# Ranking minibinder variants against a bacterial helix-turn-helix regulator

The target is a bacterial helix-turn-helix transcriptional regulator.

Target sequence: MTAARPTKRAATPLPGRPARGSATGRPIMALLDLLGRRWVQRVIWELRGDTLSFRALRAACDDVSPSVLAARLADLRTAGIVELTAQGYRLTADGQSLLQLMLPLHAWAERWARRMGRLEPSPR

Starting binder: NQSPEDIETANDPENRIPAYEHFAEFLEELKAYGGLSKADIRRAERMLRKLQRAIAEKKSYNDIHSQEVAIDDFLDELLQKLKAQ

The two are predicted to dock like this:
Amino acid sequence: MTAARPTKRAATPLPGRPARGSATGRPIMALLDLLGRRWVQRVIWELRGDTLSFRALRAACDDVSPSVLAARLADLRTAGIVELTAQGYRLTADGQSLLQLMLPLHAWAERWARRMGRLEPSPR
Amino acid sequence: NQSPEDIETANDPENRIPAYEHFAEFLEELKAYGGLSKADIRRAERMLRKLQRAIAEKKSYNDIHSQEVAIDDFLDELLQKLKAQ
């Protein structure tokens, strides 16, 4: 290990990188870390059927700060979930597949909340 | 209406770099498309230089945020004008 002090950058969660609960970087933990970042799941959802410009995606995400949205889009592009085209941002084939897997997980979480006997609104 | 988490994320200097890079990249795409007036290009470039300086000088969250919104709105306005031609 060199003694240099590199400029620290926020790291995109990726398979093979250290993640919470896994020093060896198990892919599922990287995915959970990525999906847990604020706005990530919302961005995937809003891109479900359309290519959106940055401004349109910001509006769809409740006028989120451009810095926050850009950081989340950078994470998603690095992870291969989102791509930028001449028409704007869109889900890649991997991103579309991930979205389809997220839908039943969301439904399971809603059932789980109801089974806990609380019937409270689920946070989104 | 920014949450404390969003403000903290936005204030991290490394999270401001992706927004600046997005705007700079987008302006170059608009210029390559053609049809922008020289005045519009100069205005967009001035806005980007001001933003870059504000980030480097660690200006307040509200100052940098308002500049990002202004650039985002202006570049989108330019895009819409080009698409309407």
């Amino acid at each position: 290990m060199t003694a240099a002090r590199p400029t620290k950058r926020a790291a995109t969660p990726l398979p093979g990188r250290p993640a919470r609960g896994s020093a060896t970087g198990r892919p599922i933990m990287a995915l959970l870390d990525l999906l847990g970042r604020r706005w990530v799941q919302r961005v995937i959802w809003e891109l479900r059927g359309d290519t959106l410009s940055f401004r349109a995606l910001r509006a769809a995400c409740d006028d989120v700060s451009p810095s926050v949205l850009a950081a989340r889009l950078a994470d998603l592009r690095t992870a291969g979930i989102v791509e930028l085209t001449a028409q704007g941002y869109r889900l890649t084939a991997d991103g579309q597949s991930l979205l389809q897997l997220m839908l039943p997980l969301h439904a399971w979480a809603e059932r789980w909340a109801r089974r806990m006997g609380r019937l409270e609104p689920s946070p989104r | 209406n920014q949450s404390p988490e969003d403000i903290e994320t936005a204030n991290d200097p490394e999270n401001r770099i992706p927004a600046y890079e997005h705007f700079a990249e987008f302006l170059e795409e608009l210029k390559a498309y053609g049809g922008l007036s020289k005045a519009d290009i100069r205005r967009a470039e001035r806005m980007l230089r001001k933003l870059q300086r504000a980030i480097a000088e660690k200006k307040s969250y509200n100052d940098i945020h308002s500049q990002e919104v202004a650039i985002d709105d202006f570049l989108d306005e330019l895009l819409q004008k080009l698409k309407a031609q």

Nothing here was measured at the bench: all structures and outcomes are computed predictions.

## 1. A19K

Ala19, in binder helix 2, only grazed the target's Pro66, Ser67 and Ala70. Given A19K, the binder was predicted to bind far worse than the start, which remained the running best. The mutant could not be placed reliably on the target, probably because a long, charged lysine did not fit the space around the alanine.

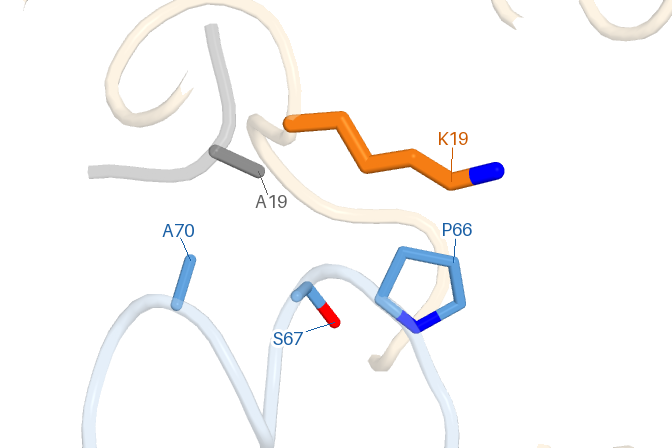
A19K near target Pro66, Ser67 and Ala70, with the old side chain gray, the new one orange and target residues blue. Each close-up shows one of several predicted models, with close polar atoms joined by dashes; some don't hold up in repeat predictions, and the text doesn't count them.

## 2. D6H and A19G

Asp6, in binder helix 1, formed a salt bridge with target Arg38 and a hydrogen bond with Trp39, while binder Ala19 lay near target Ser67. The binder bearing D6H and A19G fell far below the running best in predicted binding. No dependable binding geometry emerged. Losing the charge pair or loosening helix 2 with glycine could each be responsible.

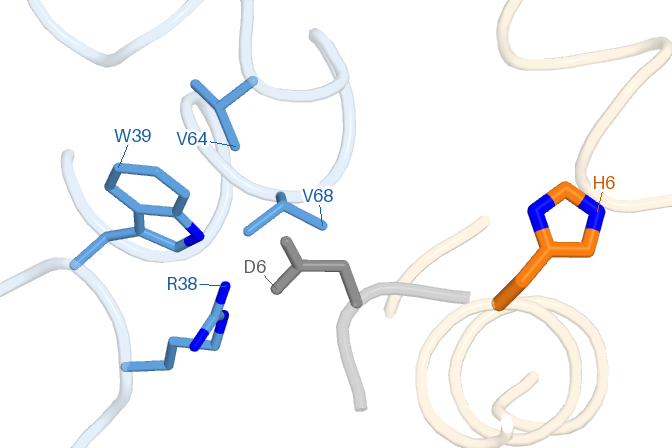
D6H laid onto the earlier design's pose, with target Arg38, Trp39, Val64 and Val68.

## 3. E68T

Glu68, in binder helix 4, lay against target Pro66 and Ser67, hydrogen-bonding to the serine's side chain and backbone. This mutant carried E68T and was predicted to bind worse than the running best. Thr68 kept only the Pro66 contact, and binder Arg16 also lost its bond to Ser67. Threonine was probably too short to reach the serine.

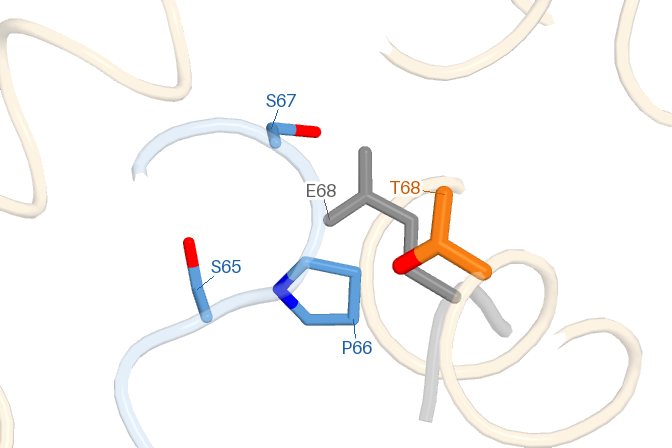
E68T with target Ser65, Pro66 and Ser67.

## 4. V69F

Val69, in binder helix 4, rested on target Pro66. V69F vs. the running best: far weaker, as modelled. The mutant's placement was too uncertain to read contacts from, but a phenyl ring may have overfilled the space beside the proline.

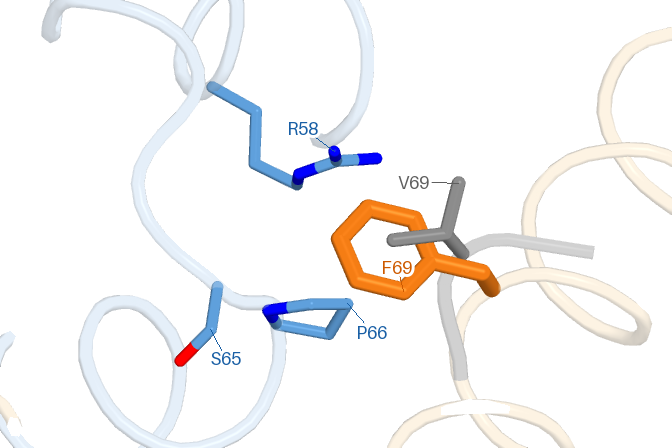
V69F with target Arg58, Ser65 and Pro66.

## 5. P18I

Pro18, in binder helix 2, touched target Ala70 and Ala71. With P18I, the binder was expected to bind better, and this became the running best. Ile18 kept Ala70 and traded Ala71 for target Arg9. Its larger hydrocarbon side chain plausibly suited the nonpolar stem of the arginine, though removing proline may also have affected the helix.

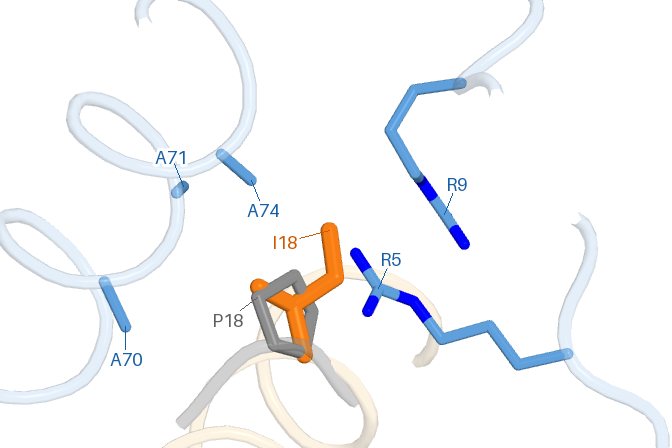
P18I with target Arg5, Arg9, Ala70, Ala71 and Ala74.

## 6. A19S and E68L

Binder Ala19 now sat against target Ser67, while binder Glu68 hydrogen-bonded to that serine and touched Pro66. The binder bearing A19S and E68L performed about like the running best in the prediction, and neither swap was kept. Ser19 still met Ser67, and Leu68 covered both Pro66 and Ser67. This suggests that nonpolar contact can replace the glutamate's hydrogen bonds, although the two swaps could have offset each other.

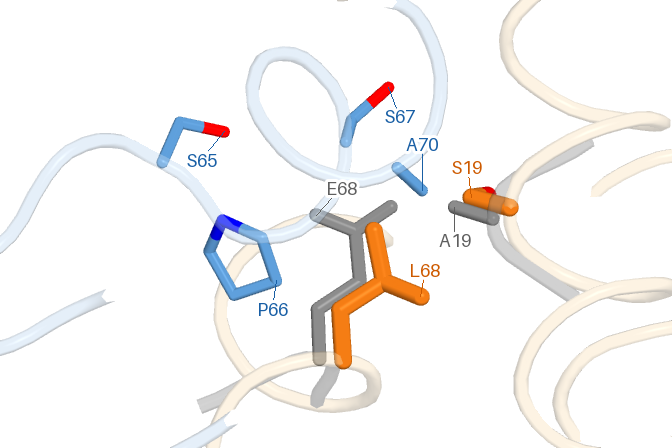
E68L and A19S with target Ser65, Pro66, Ser67 and Ala70.

## 7. Y33E

Tyr33, in binder helix 2, had no lasting contact with the target. The Y33E mutant beat the running best in predicted binding and replaced it. Glu33 touched target Ala86, as did binder Phe26 and Glu29, and Phe26 also reached target Leu84. No new salt bridge appeared, so the benefit may have come from this stretch of helix settling closer to the target.

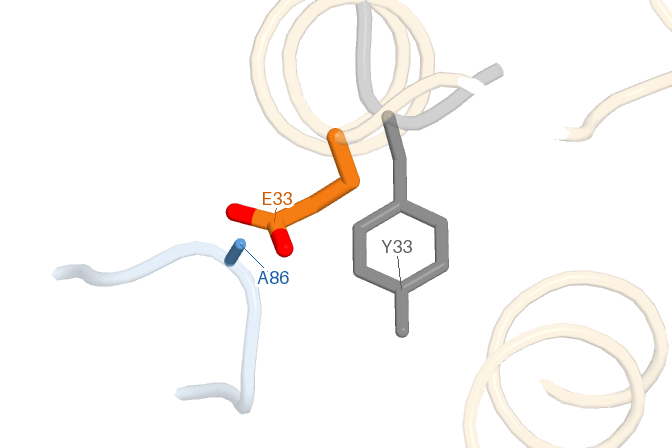
Y33E with target Ala86.

## 8. F23N

Phe23, in binder helix 2, nestled against target Phe54 and Pro66. Against the running best, F23N was computed to be far weaker. No trustworthy complex resulted. A small, polar asparagine presumably could not cover this hydrophobic patch as the ring had.

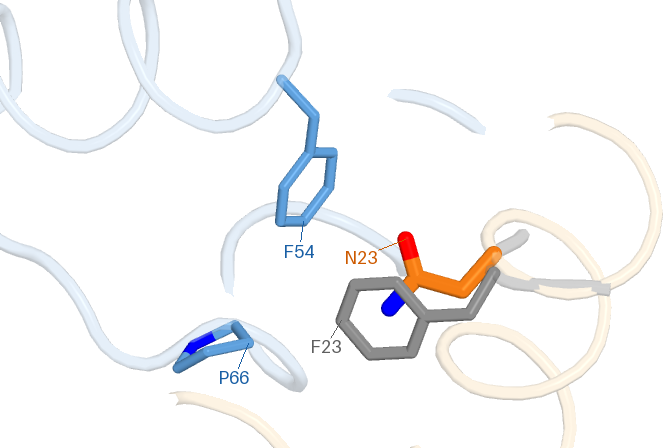
F23N laid onto the earlier design's pose, with target Phe54 and Pro66.

## 9. D12R

Asp12 sat in a binder loop without a regular partner on the target. Given D12R, the binder was predicted to bind better, and the swap was carried forward. Arg12 had no regular partner either. Elsewhere, binder Gln2 gained contacts with target Val64 and Ser65, and binder Arg16 bonded to target Ser67, while binder Asp6, Phe26 and Asp72 each lost an interaction. These mixed shifts do not clearly explain the gain.

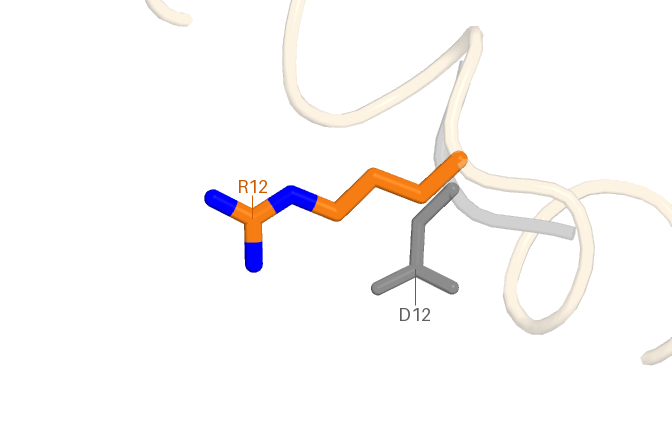
D12R, with no target residue close enough to draw.

## 10. E68D

Binder Glu68 still touched target Pro66 and hydrogen-bonded to Ser67. The binder bearing E68D underperformed the running best in modelled binding. Asp68 kept Pro66, but both it and binder Arg16 lacked the bond to Ser67, just as with threonine. Since the charge was unchanged, reach looks like the important property.

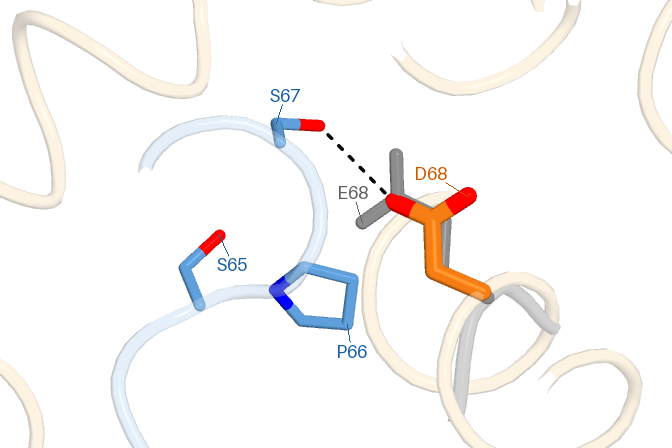
E68D with target Ser65, Pro66 and Ser67.

## 11. E25F

Glu25, in binder helix 2, formed a salt bridge with target Arg77 and leaned on Leu84. This mutant, carrying E25F, roughly matched the running best in predicted binding and was set aside. Phe25 only brushed Leu84. Binder His22 lost its hold on target Tyr89, and binder Asp76 its bond to target Ser53, while binder Glu68 gained one to the target's Ser67 backbone. It is unclear why the losses cost so little.

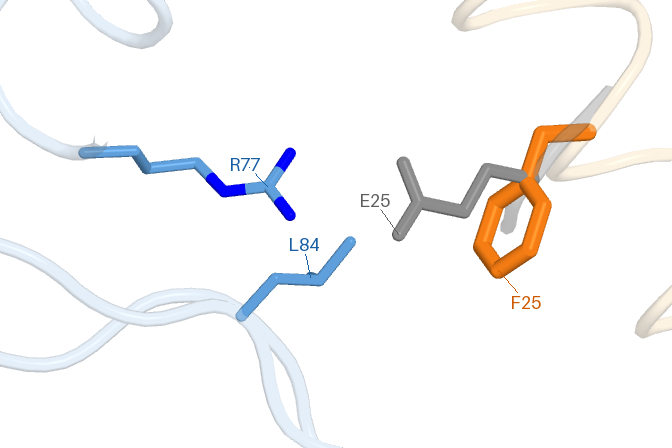
E25F with target Arg77 and Leu84.

## 12. H65Q

His65, in binder helix 4, lay against target Ser65. H65Q vs. the running best: about equivalent as predicted, so the histidine stayed. Gln65 hydrogen-bonded to Ser65 and touched Pro66, and binder Phe26 and Asp72 regained interactions with target Leu84 and Arg55, respectively. Either polar side chain seemed adequate here.

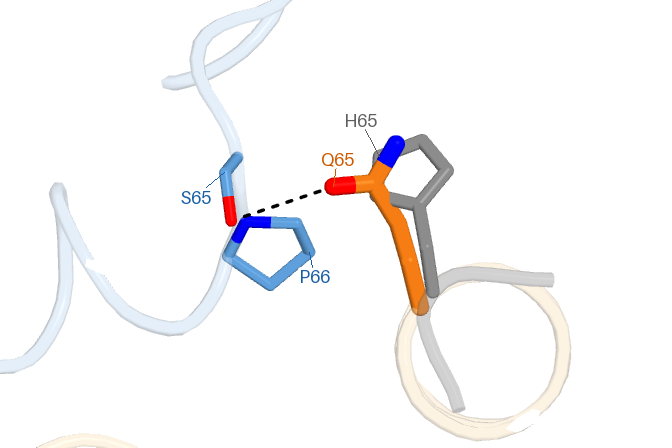
H65Q with target Ser65 and Pro66.

## 13. A19I and H65S

Binder Ala19 and His65 touched target Ser67 and Ser65, respectively. With A19I and H65S, the binder was expected to bind far worse than the running best. It found no convincing position on the target. Crowding by Ile19 would agree with the lysine and serine results, but H65S was not tried alone and may have contributed.

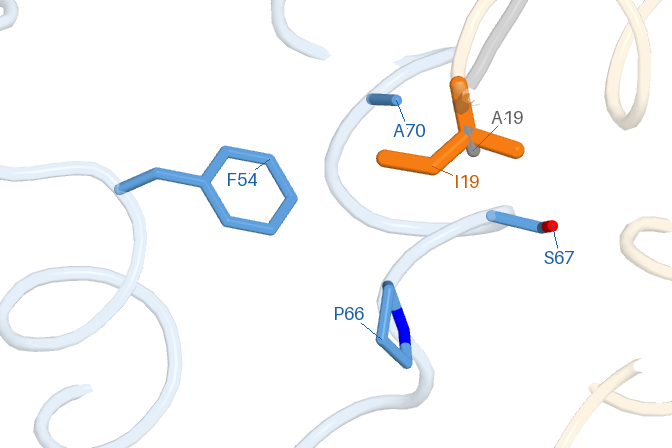
A19I with target Phe54, Pro66, Ser67 and Ala70.

## 14. A10T

Ala10, in binder helix 1, skimmed target Ser65, Ser67 and Val68. The binder bearing A10T trailed the running best by a wide margin in predicted binding. Thr10 hydrogen-bonded to Ser65 and pressed on Ser67, but binder Glu5 and Asn15 lost touch with target Arg38 and Ala71, respectively. The branched side chain may have wedged the surfaces apart, costing more than its hydrogen bond returned.

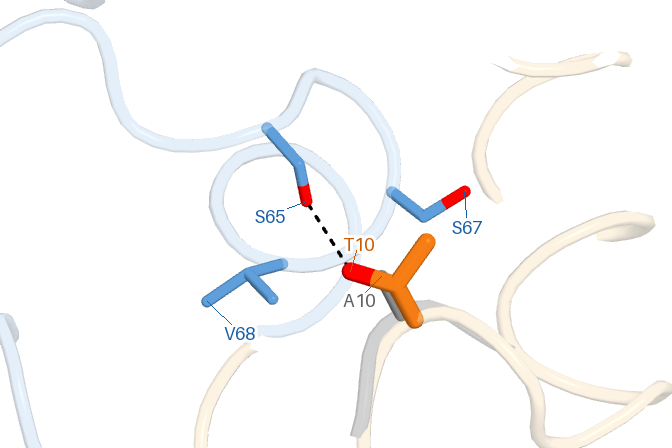
A10T with target Ser65, Ser67 and Val68.

## 15. Q2G and E29L

Gln2, in the binder's N-terminal loop, bonded to the target backbone at Asp63 and Ser65 and touched Val64 and Ser65. Glu29, in binder helix 2, met target Ala86. The mutant carrying Q2G and E29L was predicted to outperform the running best, and both swaps were kept.

Gly2 made no persistent contact, whereas Leu29 spread across target Leu84, Thr85 and Ala86, and binder His22 and Phe26 also gained contact with Leu84. Better hydrophobic coverage is a plausible reason, but neither swap can be credited alone.

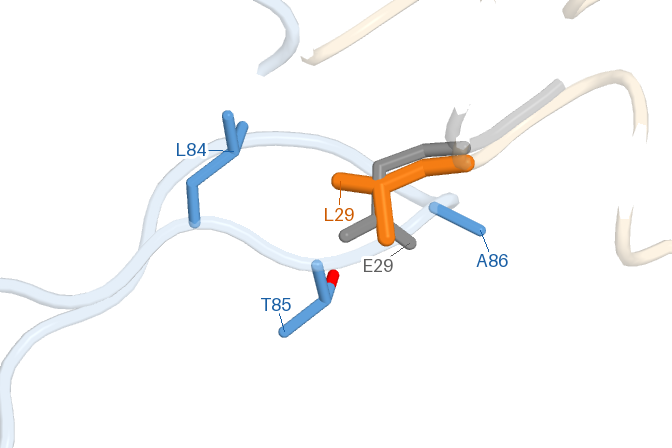
E29L with target Leu84, Thr85 and Ala86.

## 16. N1K

Asn1, at the binder's N-terminus, hydrogen-bonded to the backbone of target Asp63. Compared with the running best, N1K was computed to be about equivalent and was not adopted. Lys1 had no stable partner, while binder Asp73 gained a salt bridge with target Arg58. A hydrogen bond at a flexible chain end was probably worth little.

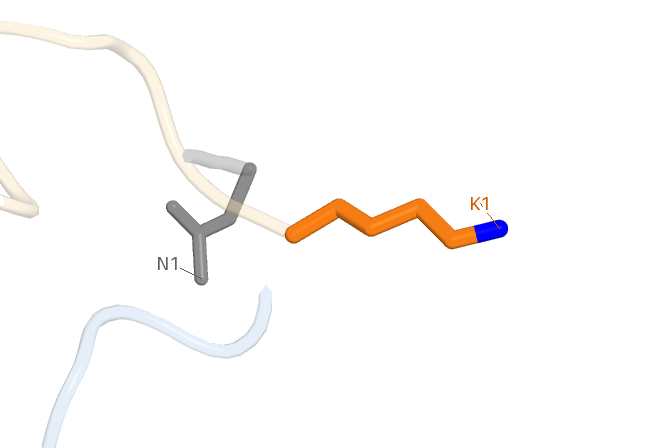
N1K, with the old binder laid onto the new pose and no target residue close enough to draw.

## 17. D72E

Asp72, in binder helix 4, touched target Phe54 and Arg55, bonded to the Arg55 backbone and formed a salt bridge with Arg58. Given D72E, the binder was predicted to bind much as before, so the running best stood. Glu72 kept both neighbors and the salt bridge but lost the backbone bond. Binder Glu5 gained a salt bridge with target Arg38, while binder Asp6, His65 and Val69 lost some contact. Either acid apparently suited this basic patch.

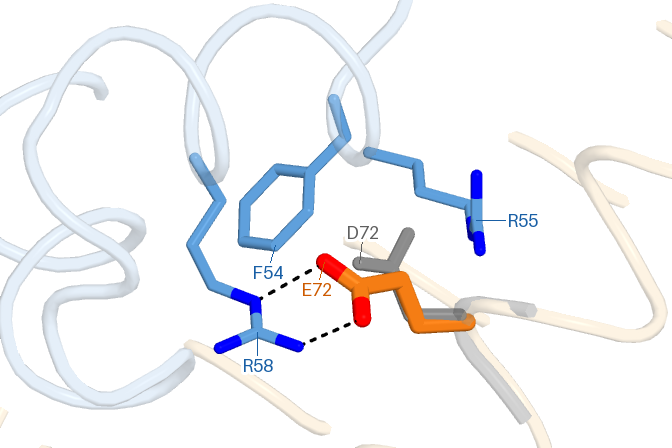
D72E with target Phe54, Arg55 and Arg58.

## The best design and what the target wants

The overall best was mutant 15, combining Q2G, D12R, P18I, E29L and Y33E. It was predicted to bind far better than the start, with a confidently modelled interface.

Final binder: NGSPEDIETANRPENRIIAYEHFAEFLELLKAEGGLSKADIRRAERMLRKLQRAIAEKKSYNDIHSQEVAIDDFLDELLQKLKAQ

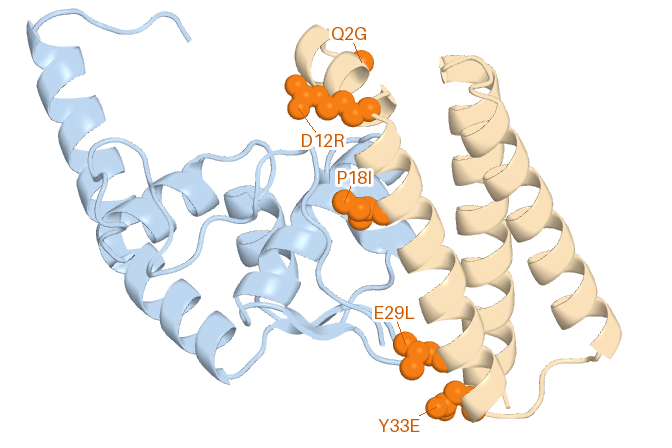
The final complex, with the target pale blue, the binder pale orange and side chains that differ from the start as orange spheres.

The predictions favor a close fit around the target's Phe54 and Ser65 to Val68. On the binder, that means a large hydrophobic residue such as phenylalanine at 23, a compact valine at 69, and small residues at 10 and 19. Position 68 should reach target Ser67, as glutamate did and as leucine did alongside A19S.

Around this center, the favored design sets acids against target arginines: binder Asp6 against Arg38, and binder Asp72 and Asp73 against Arg58 and Arg55, though none of these charges was removed on its own. The predictions also favor isoleucine at 18, glutamate at 33 and leucine at 29 (tried only with Q2G), extending helix 2's coverage to target Arg9 and Leu84 to Ala86. Arginine at 12 helped for unclear reasons, and binder positions 1, 25 and 65 tolerated the single swaps tried.

The predictions argue against bulky residues at binder positions 10, 19 and 69, a small polar residue at 23, and a short side chain at 68.